# Reading a minibinder interface: variants against a Spirosoma ArsR-family regulator

The target, an ArsR-family DNA-binding transcriptional regulator from Spirosoma: MIGEAQKINQLAQLADMLKALGQPLRIQIMMIIVKERIVSIPTLQDYLPGIDQFLLYSNLRYMHKKQLVKKLRKGRDVYYGLSEKALSAEFDTFFQNRSGDKAGFAHDRPSSEKTHVFA

The starting design, a 90-residue minibinder: MSEEKKEEYLKQIEKLMKEVKKAEKEFLRRIREFSKQQGYSEEEYREIRRRGRRFVFRLTKGVPKIIFKALGMDVSDEAIEELIRRILGN

Predicted complex (target, then binder):
């Protein structure tokens, strides 16, 4: 029936997700997204200084195609978050890496805490 | 469910688990590369590698259970874990 075929396809999707995670940059992106929950491209660039914009964009497109992330549209802005398939304790446990706290980067994101204080 | 349908599903499961095993090998190899790029110590690398193996194991263990239940097979969690361990070599 349709339900059984969908469950078998979930195994194929798992293989695709693991292949997509087999790239250091995509591991970094996932760690940032798990930490921030919802990110824009500028936020990702703050975490990845010097990153080539085409490289970042192409990896996000690939991760979206492989159902690791979802696109979230708010007005004219585009954001990325975890896909429904990646919202699980297994992903949180691995990508947050509470043991050692070095799962993402050696440094915190540069201070961008400027508030709504106008000029 | 017909025996022919069950046999098709089991054959598909075996093929897909081999694909998962191949993807796991590459994922763990990239964990080494990632650790080097992040400047992880040997201890930190061993920890993230161990967690990566467990991550893949937990992701794969749940899928066969769902498939066996859909096929009407009453398979215990322990039997599923043993099957995954044999296929993945863990």
């Amino acid at each position: 029936m349709i339900g059984e075929a969908q469950k078998i396809n979930q195994l194929a999707q798992l293989a695709d997700m693991l292949k997509a995670l087999g790239q250091p940059l995509r591991i970094q992106i996932m760690m940032i997204i798990v930490k921030e929950r919802i990110v824009s491209i500028p936020t990702l660039q703050d975490y990845l200084p010097g990153i080539d914009q085409f490289l970042l964009y192409s990896n996000l497109r690939y991760m979206h195609k492989k159902q690791l992330v979802k696109k979230l549209r708010k007005g004219r802005d585009v954001y990325y978050g975890l896909s429904e398939k990646a919202l699980s304790a297994e992903f949180d446990t691995f990508f947050q890496n509470r043991s050692g706290d070095k799962a993402g980067f050696a440094h915190d994101r540069p201070s961008s805490e400027k508030t709504h204080v106008f000029a | 469910m017909s025996e022919e349908k069950k046999e098709e599903y089991l054959k598909q499961i075996e093929k897909l688990m081999k694909e998962v095993k191949k993807a796991e090998k590459e994922f763990l190899r990239r964990i080494r590369e990632f650790s080097k790029q992040q400047g992880y110590s040997e201890e930190e690398y061993r920890e993230i590698r161990r967690r990566g193996r467990r991550f893949v194991f937990r992701l794969t263990k749940g899928v066969p259970k769902i498939i066996f239940k859909a096929l009407g097979m009453d398979v215990s969690d322990e039997a599923i874990e043993e099957l995954i361990r044999r296929i993945l070599g863990n």

In the starting model, two binder helices lie across the target. Helix 1 follows the target's N-terminal region from E4 to M31. Helix 2 meets part of the same region, along with target E90, F91 and F94, and the connecting loop reaches target K102.

All structures and outcomes here come from computed predictions, not from measurements. Each variant carries mutations in the binder and is compared with the parent sequence, meaning the best design up to that point.

## 1. E47Q+I48H

Q: Is the E47Q+I48H variant predicted to be the better binder here?

A: No, it is predicted to be far worse, and the parent sequence stays. In the parent's helix 2, I48 rests against target F94, while E47 has no steady partner. The variant cannot be placed reliably on the target, so its contacts are unknown. Polar histidine may suit the phenyl ring less than isoleucine does, but the effects of the two mutations cannot be separated.

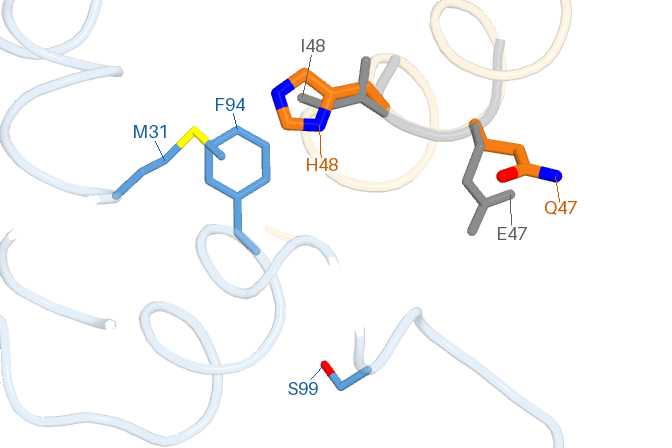
E47Q+I48H near target M31, F94 and S99, with old side chains gray, new ones orange and target residues blue. Throughout, dashed lines are the polar contacts of just the one model drawn; the description keeps to bonds found in a majority of the models.

## 2. Y40L

Q: Is predicted binding gained or reduced with Y40L?

A: Greatly reduced, so tyrosine stays. Binder Y40 sits in the connecting loop and lies against target K102. With leucine, the model finds no trustworthy binding arrangement. A broad aromatic ring may support the long lysine side chain, or the loop itself, in a way leucine cannot.

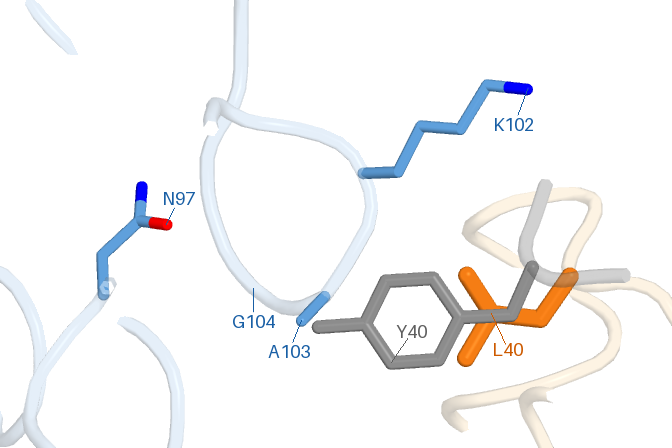
Y40L with target N97, K102, A103 and G104.

## 3. I66P

Q: Does the I66P variant outperform the parent sequence in modelled binding?

A: Yes, by a wide margin, and I66P is carried forward. Both residues touch target K7 from helix 2. The new contacts arise elsewhere: binder I13 meets target I8, binder A23 meets target A15, and binder A70 meets target E4. Proline often bends a helix and may adjust the fit here, though its own contact does not explain the gain.

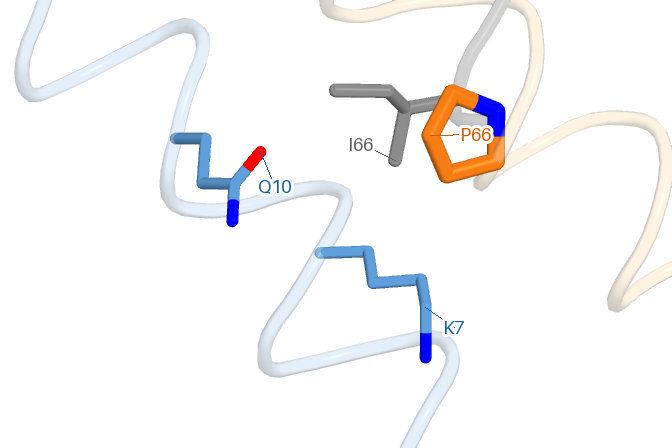
I66P with target K7 and Q10.

## 4. I48L

Q: Is the I48L variant worth pursuing for predicted binding?

A: Not for binding; the prediction is about the same, and the parent sequence stays. Leucine keeps isoleucine's contact with target F94, and binder L71 picks up target E4. These equally sized hydrocarbon side chains appear to serve the ring similarly.

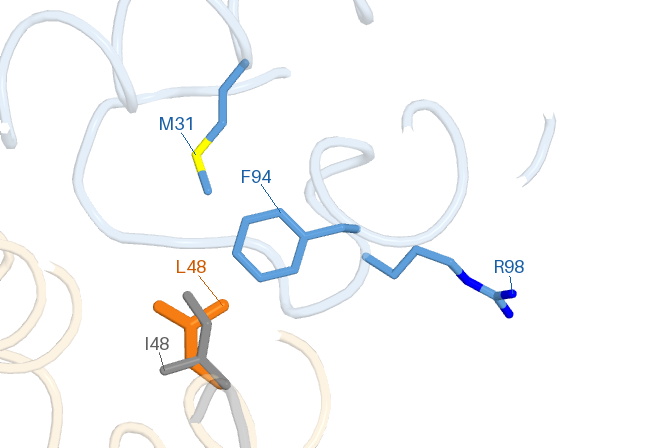
I48L with target M31, F94 and R98.

## 5. R30G

Q: Is the R30G variant predicted to be the better binder here?

A: Yes, predicted better, and R30G joins the parent sequence. In helix 1, R30 hydrogen-bonds to the backbone of target G22 and lies along target G22, Q23 and P24. Glycine only grazes this turn.

Binder F27 gains target L18, binder E26 gains target K19, and binder V20 moves from target A15 to L11. Meanwhile, binder F55 loses target L21 and binder R58 loses target E90. Removing bulk may let the helix settle more favorably, outweighing the lost hydrogen bond.

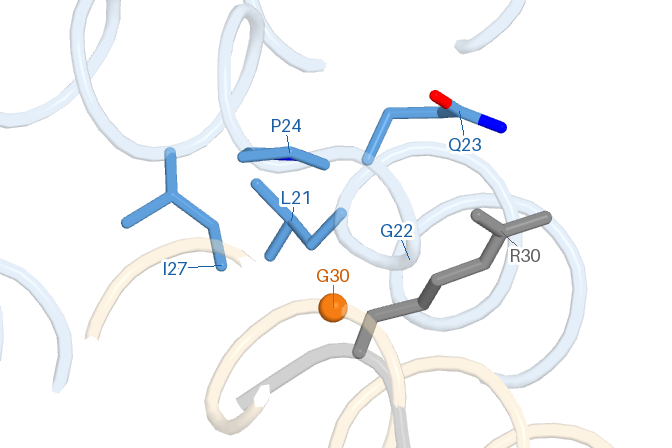
R30G with target L21, G22, Q23, P24 and I27.

## 6. F55L

Q: Is predicted binding gained or reduced with F55L?

A: Neither; it is essentially unchanged, and F55 stays. From helix 2, leucine still reaches target E90, F91 and F94 but misses F95. Binder R58 regains target E90, while binder M1 and Y9 leave target E4. A smaller hydrophobic residue seems sufficient for this aromatic patch.

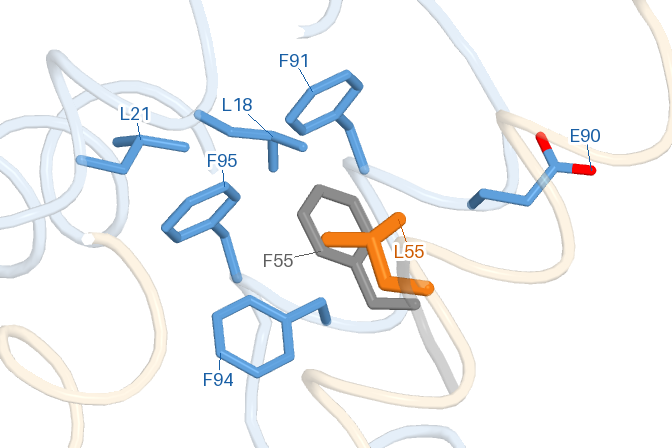
F55L with target E90, F91, F94 and F95.

## 7. I67V

Q: Is the I67V variant expected to outperform the parent sequence at binding?

A: No, they perform alike in the model, so I67 stays. Valine is one carbon smaller, yet it preserves this helix 2 position's contacts with target K7 and I8. The extra carbon appears to add little in this parent.

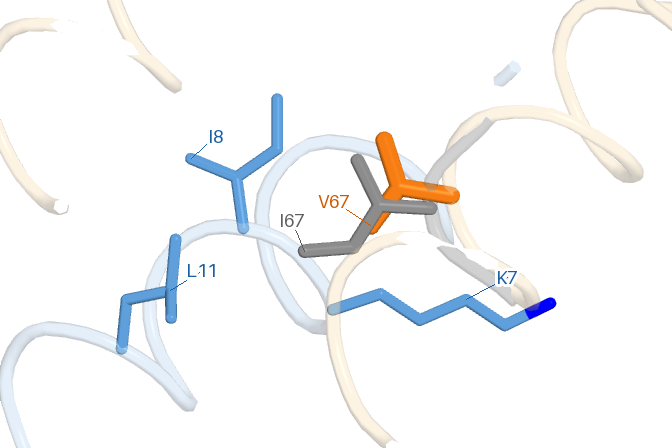
I67V with target K7, I8 and L11.

## 8. F34Q

Q: Do the predictions make F34Q worth pursuing for binding?

A: No, predicted binding is about level, and the mutation is left out. In helix 1, F34 covers target P24, I27, Q28 and M31. Glutamine trades target M31 for F105 and hydrogen-bonds to target Q28. Binder Y40 also gains hydrogen bonds to the backbone of target G104 and F105. The polar gains may just offset the lost hydrophobic coverage.

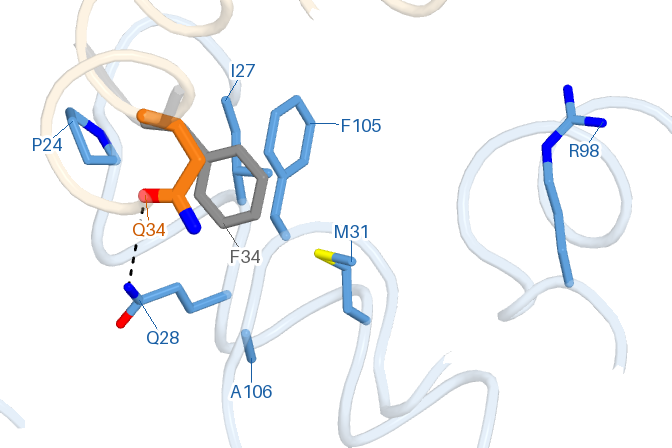
F34Q with target P24, I27, Q28, M31 and F105.

## 9. R51E

Q: Is the R51E variant predicted to be the better binder here?

A: No, predicted comparable, and R51 stays. From helix 2, arginine hydrogen-bonds to the backbone of target T93 and F94. Glutamate gives up those bonds but still leans on target F94 and forms a salt bridge with target R98. Binder I48 also reaches that arginine, and the M1 residues of both chains meet. The charge reversal may be tolerated because each charge finds a partner.

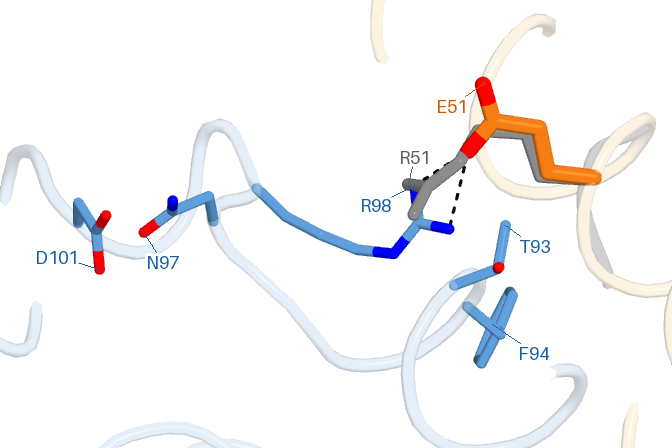
R51E with target T93, F94, N97 and R98.

## 10. F34L+V63L

Q: Is predicted binding gained or reduced with F34L+V63L?

A: Gained, and both mutations are carried forward. Binder L34 holds target P24, I27 and Q28 but releases M31. In helix 2, the longer L63 keeps target L11 and adds Q10.

Binder V20 gains target A15, binder L71 gains target I8, and binder Y40 hydrogen-bonds to the backbone of target G104. Binder M1 and Y9 lose target E4, and binder I13 loses target I8. Leucine may fill the space at position 63 better, but neither mutation is tested alone.

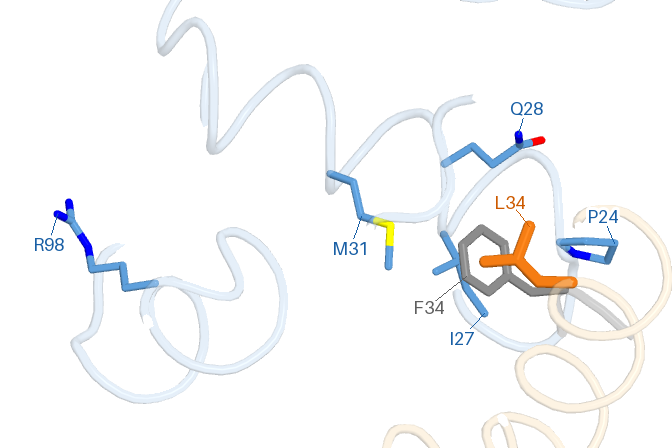
F34L with target P24, I27, Q28 and M31.

## 11. R51Q

Q: Does the R51Q variant outperform the parent sequence in modelled binding?

A: No, they perform alike, and R51 remains. Glutamine stays against target F94 but lacks arginine's hydrogen bonds to the target backbone, and binder Y40 loses its bond to target G104. Positive, negative and neutral residues all fare similarly here, suggesting that their shared contact with the ring may matter more than charge.

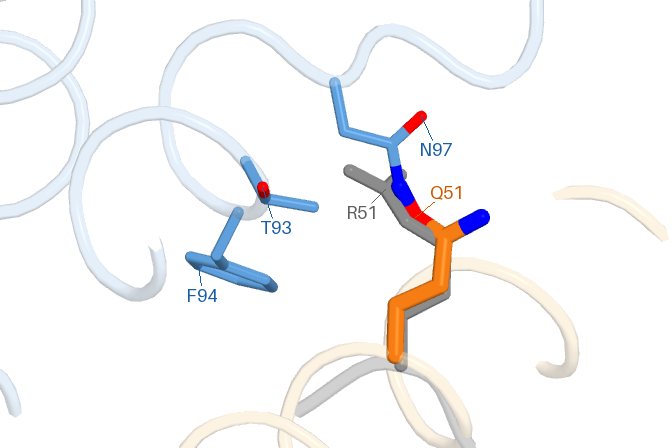
R51Q with target T93, F94 and N97.

## 12. I67V

Q: On the current parent sequence, is I67V worth pursuing for predicted binding?

A: No, it is predicted to bind worse, and I67 stays. Isoleucine now reaches target L11 as well as K7 and I8, whereas valine falls short of L11. Target I8 also loses binder L71 and gains binder I13. In variant 7 there was no contact with target L11 to lose, which may explain why the same mutation now has a cost.

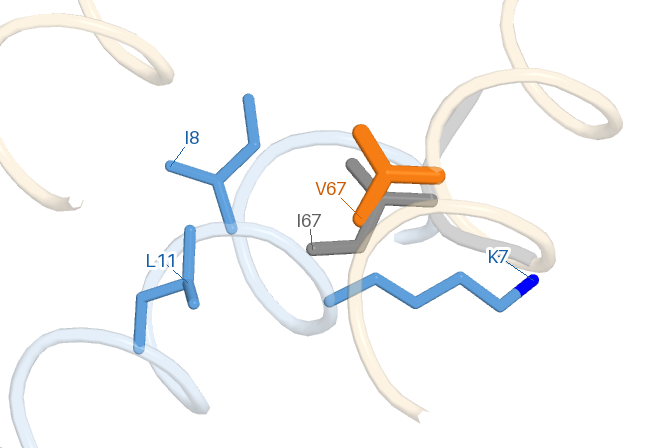
I67V with target K7, I8 and L11.

## 13. F55L

Q: Is the F55L variant predicted to be the better binder in this background?

A: No, predicted comparable again, so F55 remains. Leucine keeps target E90, F91 and F94 and drops F95, while binder Y40 loses its hydrogen bond to the backbone of target G104. In both backgrounds, reaching target F95 seems dispensable.

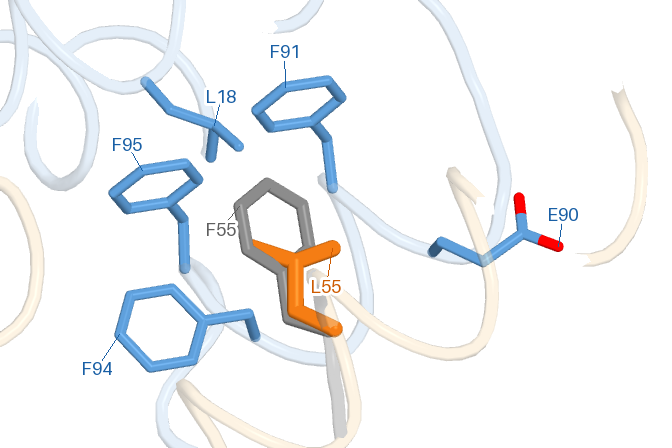
F55L with target L18, E90, F91, F94 and F95.

## 14. G30L+L71N

Q: Is predicted binding gained or reduced with G30L+L71N?

A: Sharply reduced, and neither mutation is kept. Where glycine made only glancing contact, binder L30 presses on target G22, Q23, P24 and I27. In helix 2, L71 touched target E4 and I8, but N71 has no lasting partner.

The binder shifts on the target. Binder F27 moves from target L18 to I27, and binder V20 and A23 lose target L11 and A15, respectively. Binder Q38 meets target F105, and binder R51 hydrogen-bonds to the backbone of target Q96. Bulk at position 30, lost hydrophobic contact at 71, or both could be responsible.

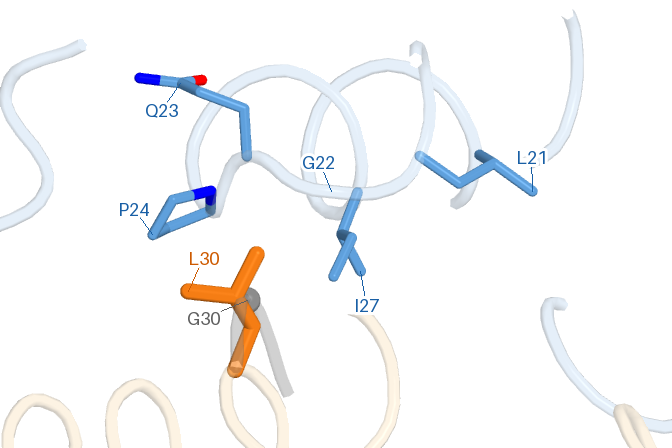
G30L with target L21, G22, Q23, P24 and I27.

## 15. L63Q

Q: Is the L63Q variant expected to outperform the parent sequence at binding?

A: No, it underperforms in the model, so L63 stays. Glutamine retains target L11 but loses Q10. Binder L71 also leaves target I8, while binder I48 gains target A103. A polar amide is probably a poorer neighbor for target L11 than a hydrocarbon side chain.

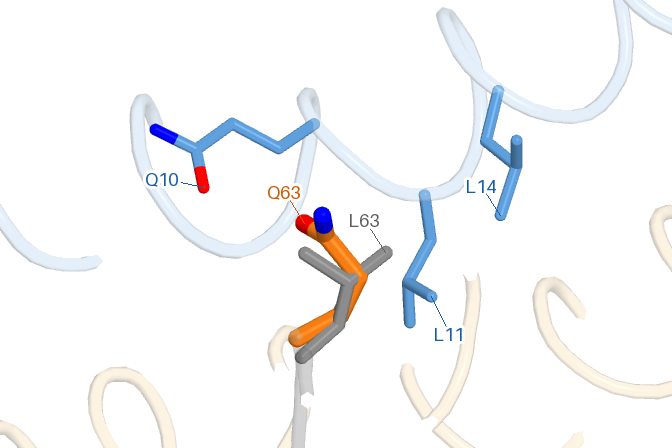
L63Q with target Q10, L11 and L14.

## 16. I48L+P64L

Q: Is the I48L+P64L variant worth pursuing for predicted binding?

A: Yes, it is predicted to bind better, and both mutations are kept. Binder L48 stays against target F94. In helix 2, P64 had no steady contact, but L64 reaches target L11. Binder M1 and Y9 regain target E4, binder I13 replaces L71 against target I8, and binder V20 loses target A15.

I48L alone made little difference in variant 4, which points toward P64L, perhaps through added hydrophobic contact or a more regular helix. That test used a different parent, however, so the credit remains uncertain.

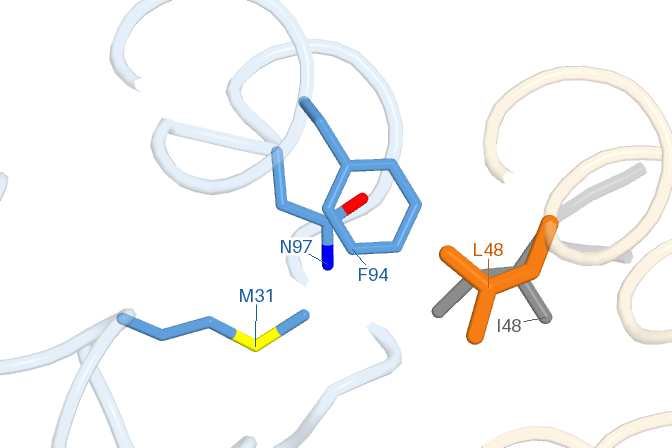
I48L with target M31, F94 and N97.

## The resulting design

Variant 16 is the best design overall. It differs from the start by R30G+F34L+I48L+V63L+P64L+I66P, ranks far above it in predicted binding, and has a confidently modelled interface.

Its sequence: MSEEKKEEYLKQIEKLMKEVKKAEKEFLRGIRELSKQQGYSEEEYRELRRRGRRFVFRLTKGLLKPIFKALGMDVSDEAIEELIRRILGN

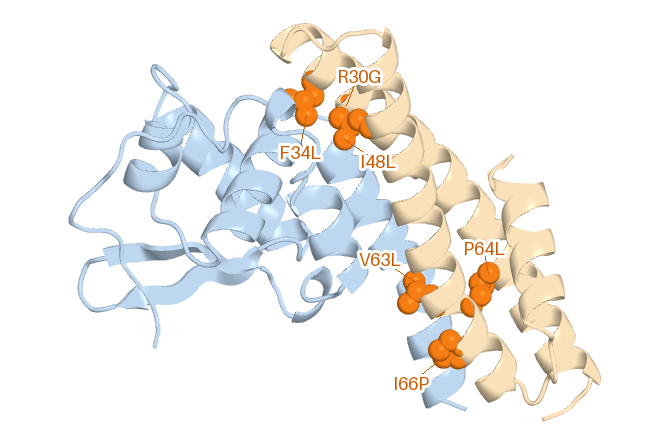
The final complex, with the target pale blue, the binder pale orange and side chains that differ from the start as orange spheres.

## What this target wants from a binder

The predictions favor hydrophobic coverage of the target's N-terminal helix, especially I8, L11 and L14. Binder L16, V20, L63, L64 and I67 converge on target L11. Avoid glutamine at binder position 63, and avoid shortening I67 once it reaches that leucine. Proline depends on position: it is strongly favored over isoleucine at 66, yet the best design replaces it at 64.

Around target F91 and F94, the models favor nonpolar partners, supplied by binder positions 27, 31, 48, 55 and 59. Isoleucine or leucine serves at 48, and phenylalanine or leucine at 55, while E47Q+I48H is strongly disfavored. Nearby, binder position 51 accepts arginine, glutamate or glutamine.

At the target's G22–P24 turn, the predictions favor glycine at binder position 30, apparently because it leaves room. Binder position 34 is more permissive, with leucine in the best design. In the binder loop facing target K102, they strongly favor keeping tyrosine at 40 over replacing it with leucine.